The binder covered a patch on a DsrE family protein from Halobacteriales where a short loop runs into a helix, with another helix alongside. The surface was mostly polar and charged, with an exposed isoleucine in its midst. All structures and outcomes here were computed, and none was measured.

Target sequence: MQVVFHHARREEAEHVLANVENLLGDDTVAVEDVAVVANADGVRTLTARSEHAIRVRTLREDDGVRFAACRNSLRSRDIEASALADGVETVPAGVGELARLQDDGYGYVKD

Starting binder: NLEEDKDRFWEKISKFIYTRGKKKGFSNAAIEAYLKKILDELEAVETEEELEQLKQKYSEGNDDDFDAGLAALEASLEAAARRRS

The two are predicted to dock like this:
Amino acid sequence: MQVVFHHARREEAEHVLANVENLLGDDTVAVEDVAVVANADGVRTLTARSEHAIRVRTLREDDGVRFAACRNSLRSRDIEASALADGVETVPAGVGELARLQDDGYGYVKD
Amino acid sequence: NLEEDKDRFWEKISKFIYTRGKKKGFSNAAIEAYLKKILDELEAVETEEELEQLKQKYSEGNDDDFDAGLAALEASLEAAARRRS
């Protein structure tokens, strides 16, 4: 099973990260890949200066979770890509990455 | 420069608090609430002198203060959850 979590609302960061962790810990589900795609204000969760930064890093390093930030959303908020937490990827448009992943068979989970 | 120094401090303190909080069994919610408190203080820093004062306030040698702060936040989050149930 391949799952992509959409993170658009910064205030939902705890729920998104908890749901990723809950999915990874659910023995009834065979998870092959997990991605988190952030756009809009959700990109702020993925910056290095975020209270969630270490939890993001732990999920990325220990569980292989991919985190991607929408470049259009970063630009509109004057956030440089260098301000993202280590290992967070960028994509030209978050909705484009979500569409591509769903076309590749990823299940979609909203925040 | 100041913003780079703030970034380095944030990386060190967030790693320390997260690692210690998880080792002590605190929830992610409590750990992140504590980190948010520090982050708000950090964002208010305008000078290197203010940053140094913040570093001393949250030095790694204050382990008992960190544990007490995390415990207080954990208790507050549990009380709030009970009121919703």
């Amino acid at each position: 099973m391949q799952v992509v979590f959409h993170h658009a609302r910064r205030e939902e960061a705890e729920h998104v990260l908890a749901n990723v962790e809950n999915l990874l810990g659910d023995d009834t589900v065979a998870v092959e890949d997990v991605a988190v795609v952030a756009n809009a204000d959700g990109v702020r969760t993925l910056t290095a200066r975020s209270e969630h930064a270490i939890r993001v890093r732990t999920l990325r390093e220990d569980d292989g979770v991919r985190f991607a930030a929408c470049r259009n959303s970063l630009r509109s908020r004057d956030i440089e890509a260098s301000a993202l937490a280590d290992g967070v990827e960028t994509v030209p448009a978050g909705v484009g990455e979500l569409a591509r992943l769903q076309d590749d068979g990823y299940g979609y989970v909203k925040d | 420069n100041l913003e780079e120094d703030k970034d380095r401090f944030w990386e060190k303190i967030s790693k320390f608090i997260y690692t210690r909080g998880k080792k002590k069994g605190f929830s992610n919610a409590a750990i992140e609430a504590y980190l948010k408190k520090i982050l708000d203080e950090l964002e208010a820093v305008e000078t290197e002198e203010e940053l140094e004062q913040l570093k001393q306030k949250y030095s790694e040698g204050n382990d008992d203060d960190f544990d007490a702060g995390l415990a207080a936040l954990e208790a507050s989050l549990e009380a709030a959850a009970r009121r919703r149930s």

The target's loop comprised A48, R49, S50 and E51, the following helix carried H52, I54, R55, R57 and T58, and the neighbouring helix carried E14 and E21. The binder met them with its first two helices. Mutations always refer to the binder, and each step was compared with the current lead, initially the starting design.

The first step was E11->D/S14->Y/K36->M. On the first helix, E11 had grazed the target's R57 and S14 its I54, while K36 on the second lay against its E51. The predicted hold on the target loosened greatly, and no reliable placement emerged. Tyrosine may have been too bulky for the serine's place, though any of the mutations could have been responsible.

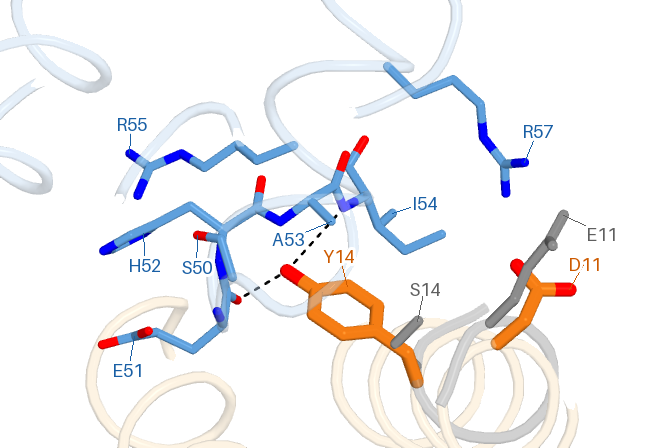
S14->Y and E11->D near target I54 and R57, with old side chains gray, new ones orange and target residues blue. Only one of the repeated predictions is pictured each time, with dashes for its possible hydrogen bonds; the discussion ignores those that don't recur across predictions.

Next, E60->P/S76->E altered a loop residue and one in the fourth helix, neither in steady contact with the target. Recognition was predicted to continue essentially unaltered. The new side chains also stayed clear of the interface, which probably explains the indifference.

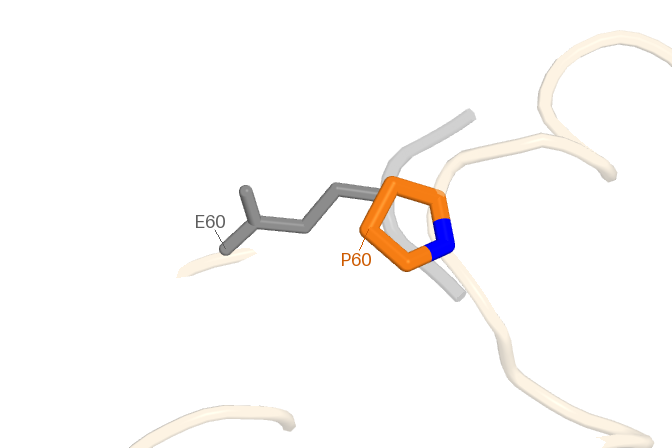
E60->P, with no target residue close enough to be drawn.

N28->R/L39->V/E43->D ran along the second helix, where N28 had rested on the target's R55, L39 on its R49 and S50, and E43 had paired with R49. The combination was modelled as destabilizing for binding. The new arginine reached target E21 but sat beside the similarly charged R55, which the binder's Y18 no longer packed against. Valine lost S50, while aspartate kept the R49 salt bridge. Repulsion and thinner packing may have outweighed the new ion pair.

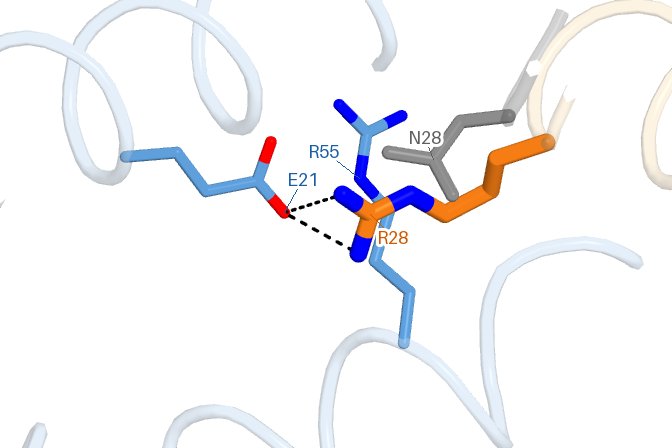
N28->R with target E21 and R55.

D7->E/E11->D/Y18->M changed the aspartate paired with target R49, the glutamate near R57, and the tyrosine lying across I54 and R55. In this variant, predicted recognition was far poorer, with no dependable docking. Both acids kept their charge, so altered reach or the missing aromatic ring seemed the likelier causes.

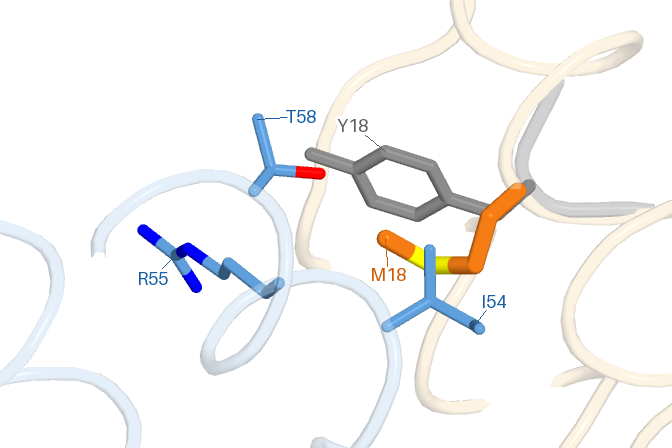
Y18->M laid onto the earlier design's pose, with target I54, R55 and T58.

In E32->Q/L42->D, the glutamate had packed on target E51 and H52, hydrogen-bonded to H52 and paired with R55, despite lying near the acidic E14. The leucine had only brushed R49. The computed hold loosened. Glutamine hydrogen-bonded to target E14 and H52 but gave up the R55 salt bridge, and although D42 paired with R49, the binder's E3 let go of it. The added acid may simply have competed with an existing partner.

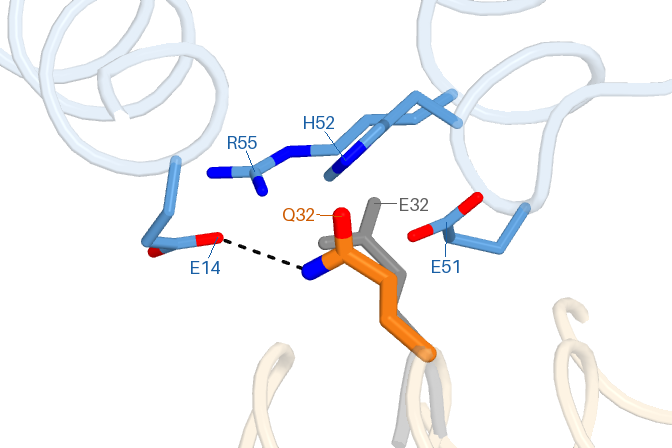
E32->Q among target E14, E51, H52 and R55.

W10->Q/L39->S replaced two residues facing the target's loop. Tryptophan had covered R49, S50 and E51 and hydrogen-bonded to the backbone of A48 and S50, while leucine lay on R49 and S50. Recognition was expected to deteriorate sharply, and the binder found no settled position. Smaller polar side chains presumably left too little surface to pack against the loop.

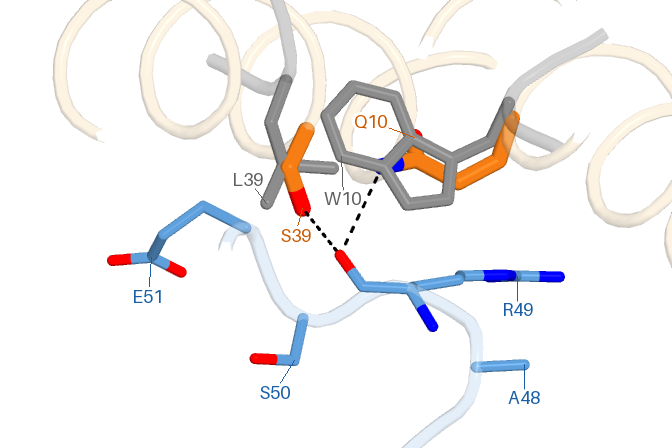
W10->Q and L39->S beside target A48, R49, S50 and E51.

S14->E/E43->V changed the serine at the edge of target I54 and a glutamate paired with R49. The prediction was strongly destabilizing for binding, leaving the arrangement of the complex uncertain. A carboxylate beside an isoleucine could be costly to bury, and valine could not maintain the salt bridge.

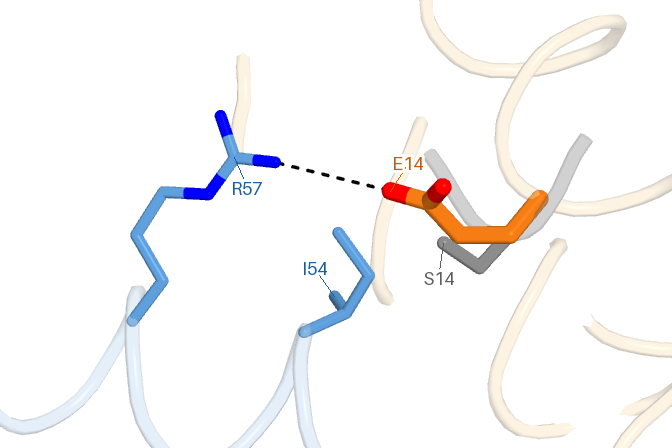
S14->E near target I54 and R57.

D7->E/L35->I/K36->Q involved an acidic partner of target R49 and two residues packed on E51. Modelled recognition was much poorer, and no trustworthy complex formed. The contacts did not explain why such mild substitutions cost so much.

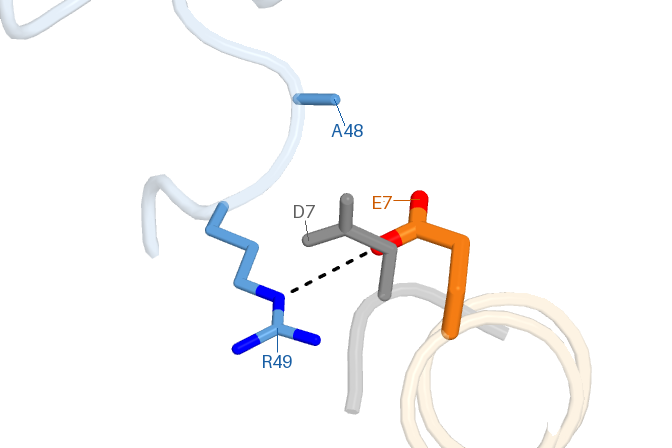
D7->E beside target A48 and R49.

D7->E/E32->W combined the same lengthening beside target R49 with replacement of the glutamate linking H52 and R55. The predicted hold weakened drastically, again without a credible placement. Tryptophan may have crowded this polar site, but D7->E had now appeared repeatedly in poor variants and was equally suspect.

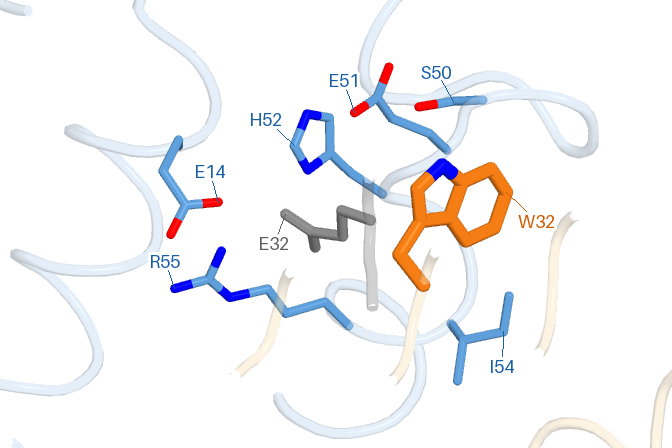
E32->W among target E14, E51, H52 and R55.

E3->Q/D7->R/E32->Q altered acids that had all formed salt bridges, the first two with target R49 and the last with R55. Recognition was computed to deteriorate greatly. Q3 and R7 only skimmed R49, and Q32 retained just the hydrogen bond to H52. The binder's Y18 gained target T58, but its L35 and L39 slipped off E51 and R49. Lost charge complementarity was the likely reason.

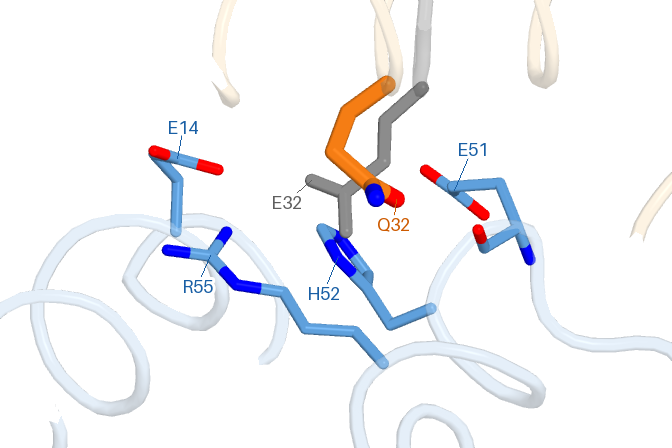
E32->Q with target E14, E51, H52 and R55.

F16->H/E32->R changed a first-helix phenylalanine with no steady target contact and the glutamate paired with target R55. The pair was predicted to stabilize binding and became the current lead. Arginine traded R55 for a salt bridge with target E14 while still packing on E51 and H52. The binder's S14 and K15 settled onto I54 and its K6 onto R49, though L35 eased away from E51. Turning repulsion from E14 into attraction may have helped, but H16, despite making no steady contact, could have acted indirectly.

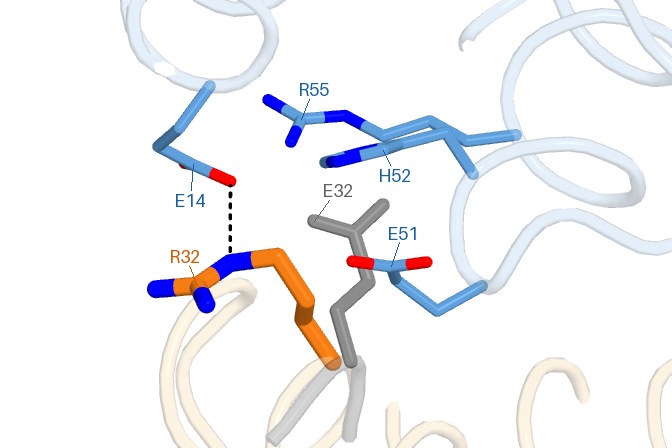
E32->R among target E14, E51, H52 and R55.

On this background came W10->F/L35->I. Tryptophan had been packing on target R49 and hydrogen-bonding to the A48 backbone, while leucine only grazed E51 and I54. Predicted recognition was intact, and the current lead stayed. Phenylalanine spread over A48, R49 and S50, and isoleucine packed on E51, apparently making up for the lost hydrogen bond.

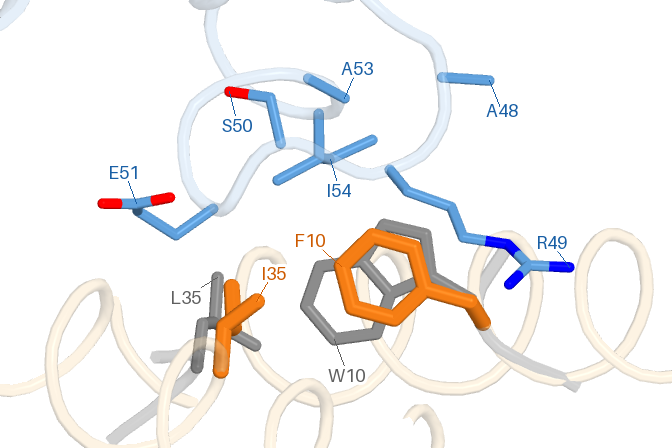
W10->F and L35->I beside target A48, R49, S50 and E51.

N28->L/R32->I replaced the asparagine resting on target R55 and the arginine paired with E14. The modelled hold slackened considerably. Isoleucine still packed on E51 and H52 but could form no salt bridge, and leucine made only glancing contacts. The binder's S14 and Y18 also lost I54 and T58, respectively. This charged corner seemed poorly served by hydrocarbon alone.

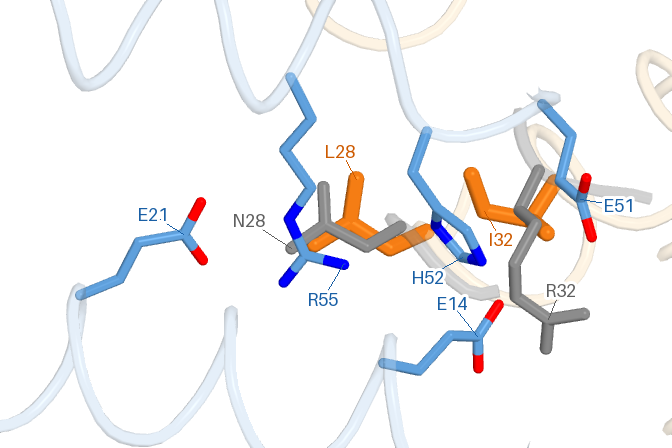
R32->I and N28->L near target E14, E21, H52 and R55.

E11->S/Y18->R altered a glutamate that in the current lead paired with target R57, though near the acidic D86, and the tyrosine covering I54, R55 and T58. Recognition was expected to fall steeply, and the docking became unreliable. The mutations removed an acid and added a base near target arginines, plausibly an electrostatic mismatch.

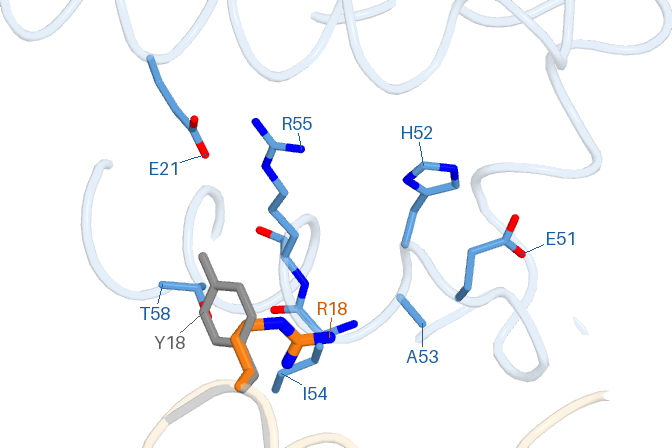
Y18->R laid onto the earlier design's pose, with target I54, R55 and T58.

Y18->R/L35->F made the same tyrosine replacement along with a change to the leucine skimming target E51 and I54. It was computed to be strongly destabilizing, with no well-defined complex. A large loss with E11 retained added to the suspicion on arginine at position 18, although phenylalanine might also have crowded the interface.

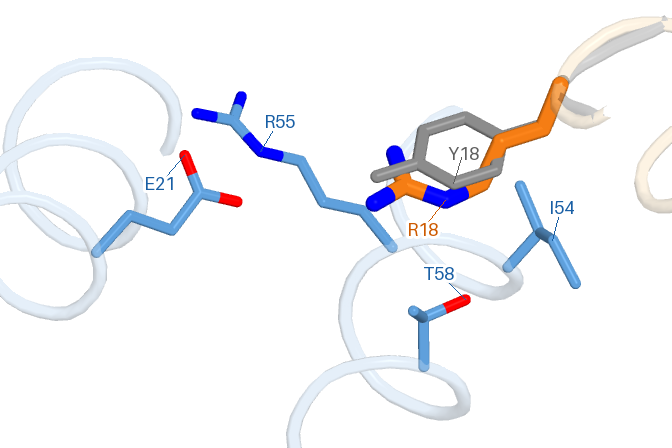
Y18->R laid onto the earlier design's pose, near target E21, I54 and R55.

In E3->S/E11->M/L39->M, E3 had held target R49 through a salt bridge and a backbone hydrogen bond, E11 had paired with R57, and L39 lay on R49 and S50. Predicted recognition was far poorer, and no convincing placement remained. Removing acids from both target arginines at once may have been too much.

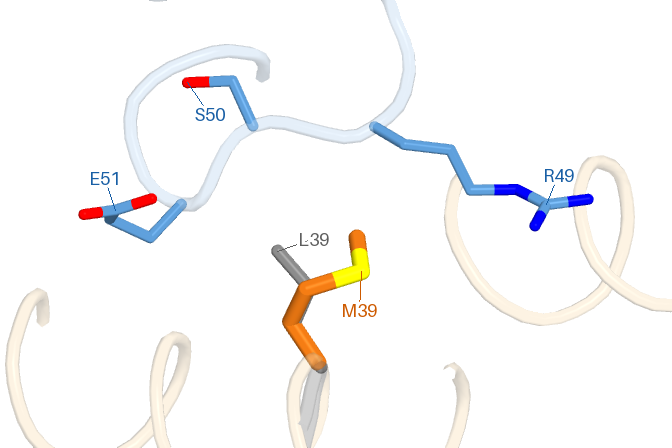
L39->M laid onto the earlier design's pose, with target R49, S50 and E51.

K15->L/N28->G/E43->L changed residues that had packed on target I54, packed on R55 and paired with R49, respectively. The predicted hold was about unchanged, so the current lead stood. Leucine at 15 kept I54, but G28 and L43 hardly met the target, and the salt bridges from the binder's E11 and R32 also disappeared. The contacts did not explain this tolerance, which cautioned against treating every ion pair as essential.

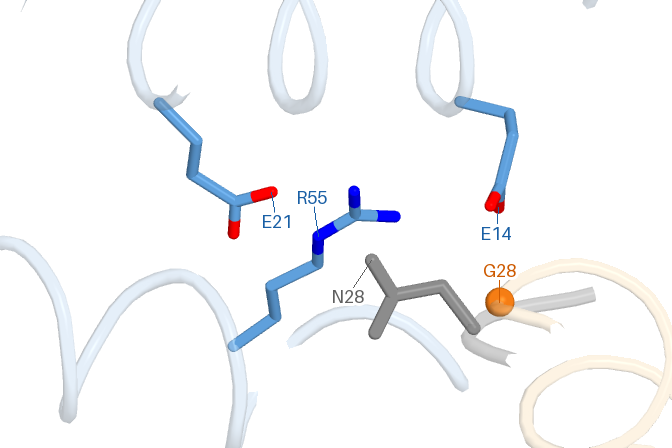
N28->G near target E14, E21 and R55.

W10->F/R32->E/L35->I revisited the tryptophan on the target's loop, the arginine paired with its E14 and the leucine near its E51. Recognition was predicted to improve, and the variant became the current lead. F10 covered A48, R49 and S50, I35 packed on E51, and E32 recovered its H52 hydrogen bond and R55 salt bridge, though Y18 lost T58 and L39 lost S50. Since W10->F/L35->I alone had been neutral, the return to glutamate made the difference in this background, probably through those polar bonds.

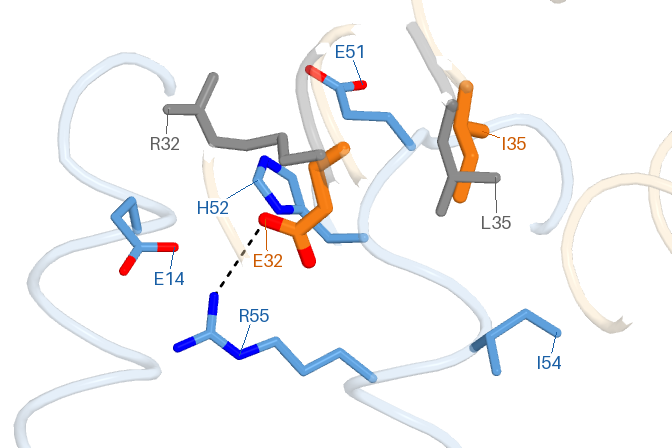
R32->E and L35->I with target E14, E51, H52 and R55.

That variant was the best overall, with a confidently modelled interface and far better predicted binding than the start. It differed from the start only by W10->F/F16->H/L35->I, whose separate contributions were never isolated.

Final binder: NLEEDKDRFFEKISKHIYTRGKKKGFSNAAIEAYIKKILDELEAVETEEELEQLKQKYSEGNDDDFDAGLAALEASLEAAARRRS

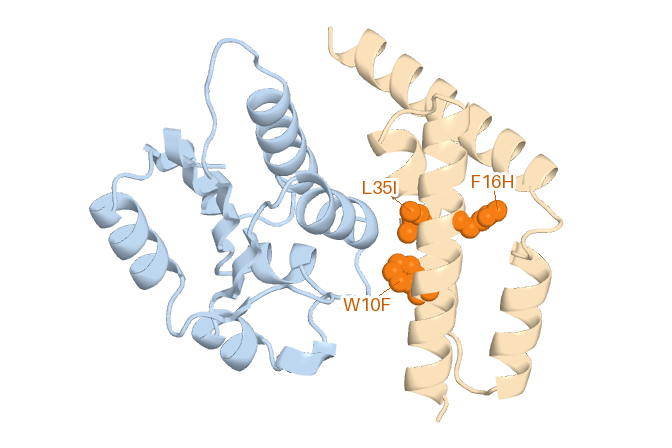
The final complex, with the target pale blue, the binder pale orange and side chains that differ from the start as orange spheres.

Against this target, the predictions favored aromatic and aliphatic packing framed by acids. The target's loop was best met by an aromatic ring at binder position 10, either phenylalanine or tryptophan, supported by leucine at 39 and isoleucine or leucine at 35. Its R49 was paired with E3 and D7, and its R57 with E11, while the binder's E43 appeared dispensable in at least one combination. Over target I54 and R55, the favored designs kept tyrosine at 18 and a small serine at 14. Position 32 suited a charged side chain, with arginine reaching target E14 or, better alongside F10 and I35, glutamate engaging H52 and R55.

The predictions disfavored variants that stripped several acids from the target's arginines, brought new positive charge beside them, lengthened D7, enlarged S14, gave up the rings at 10 or 18, or left position 32 uncharged. Because those mutations always came in combination, each remained a caution rather than a firm rule.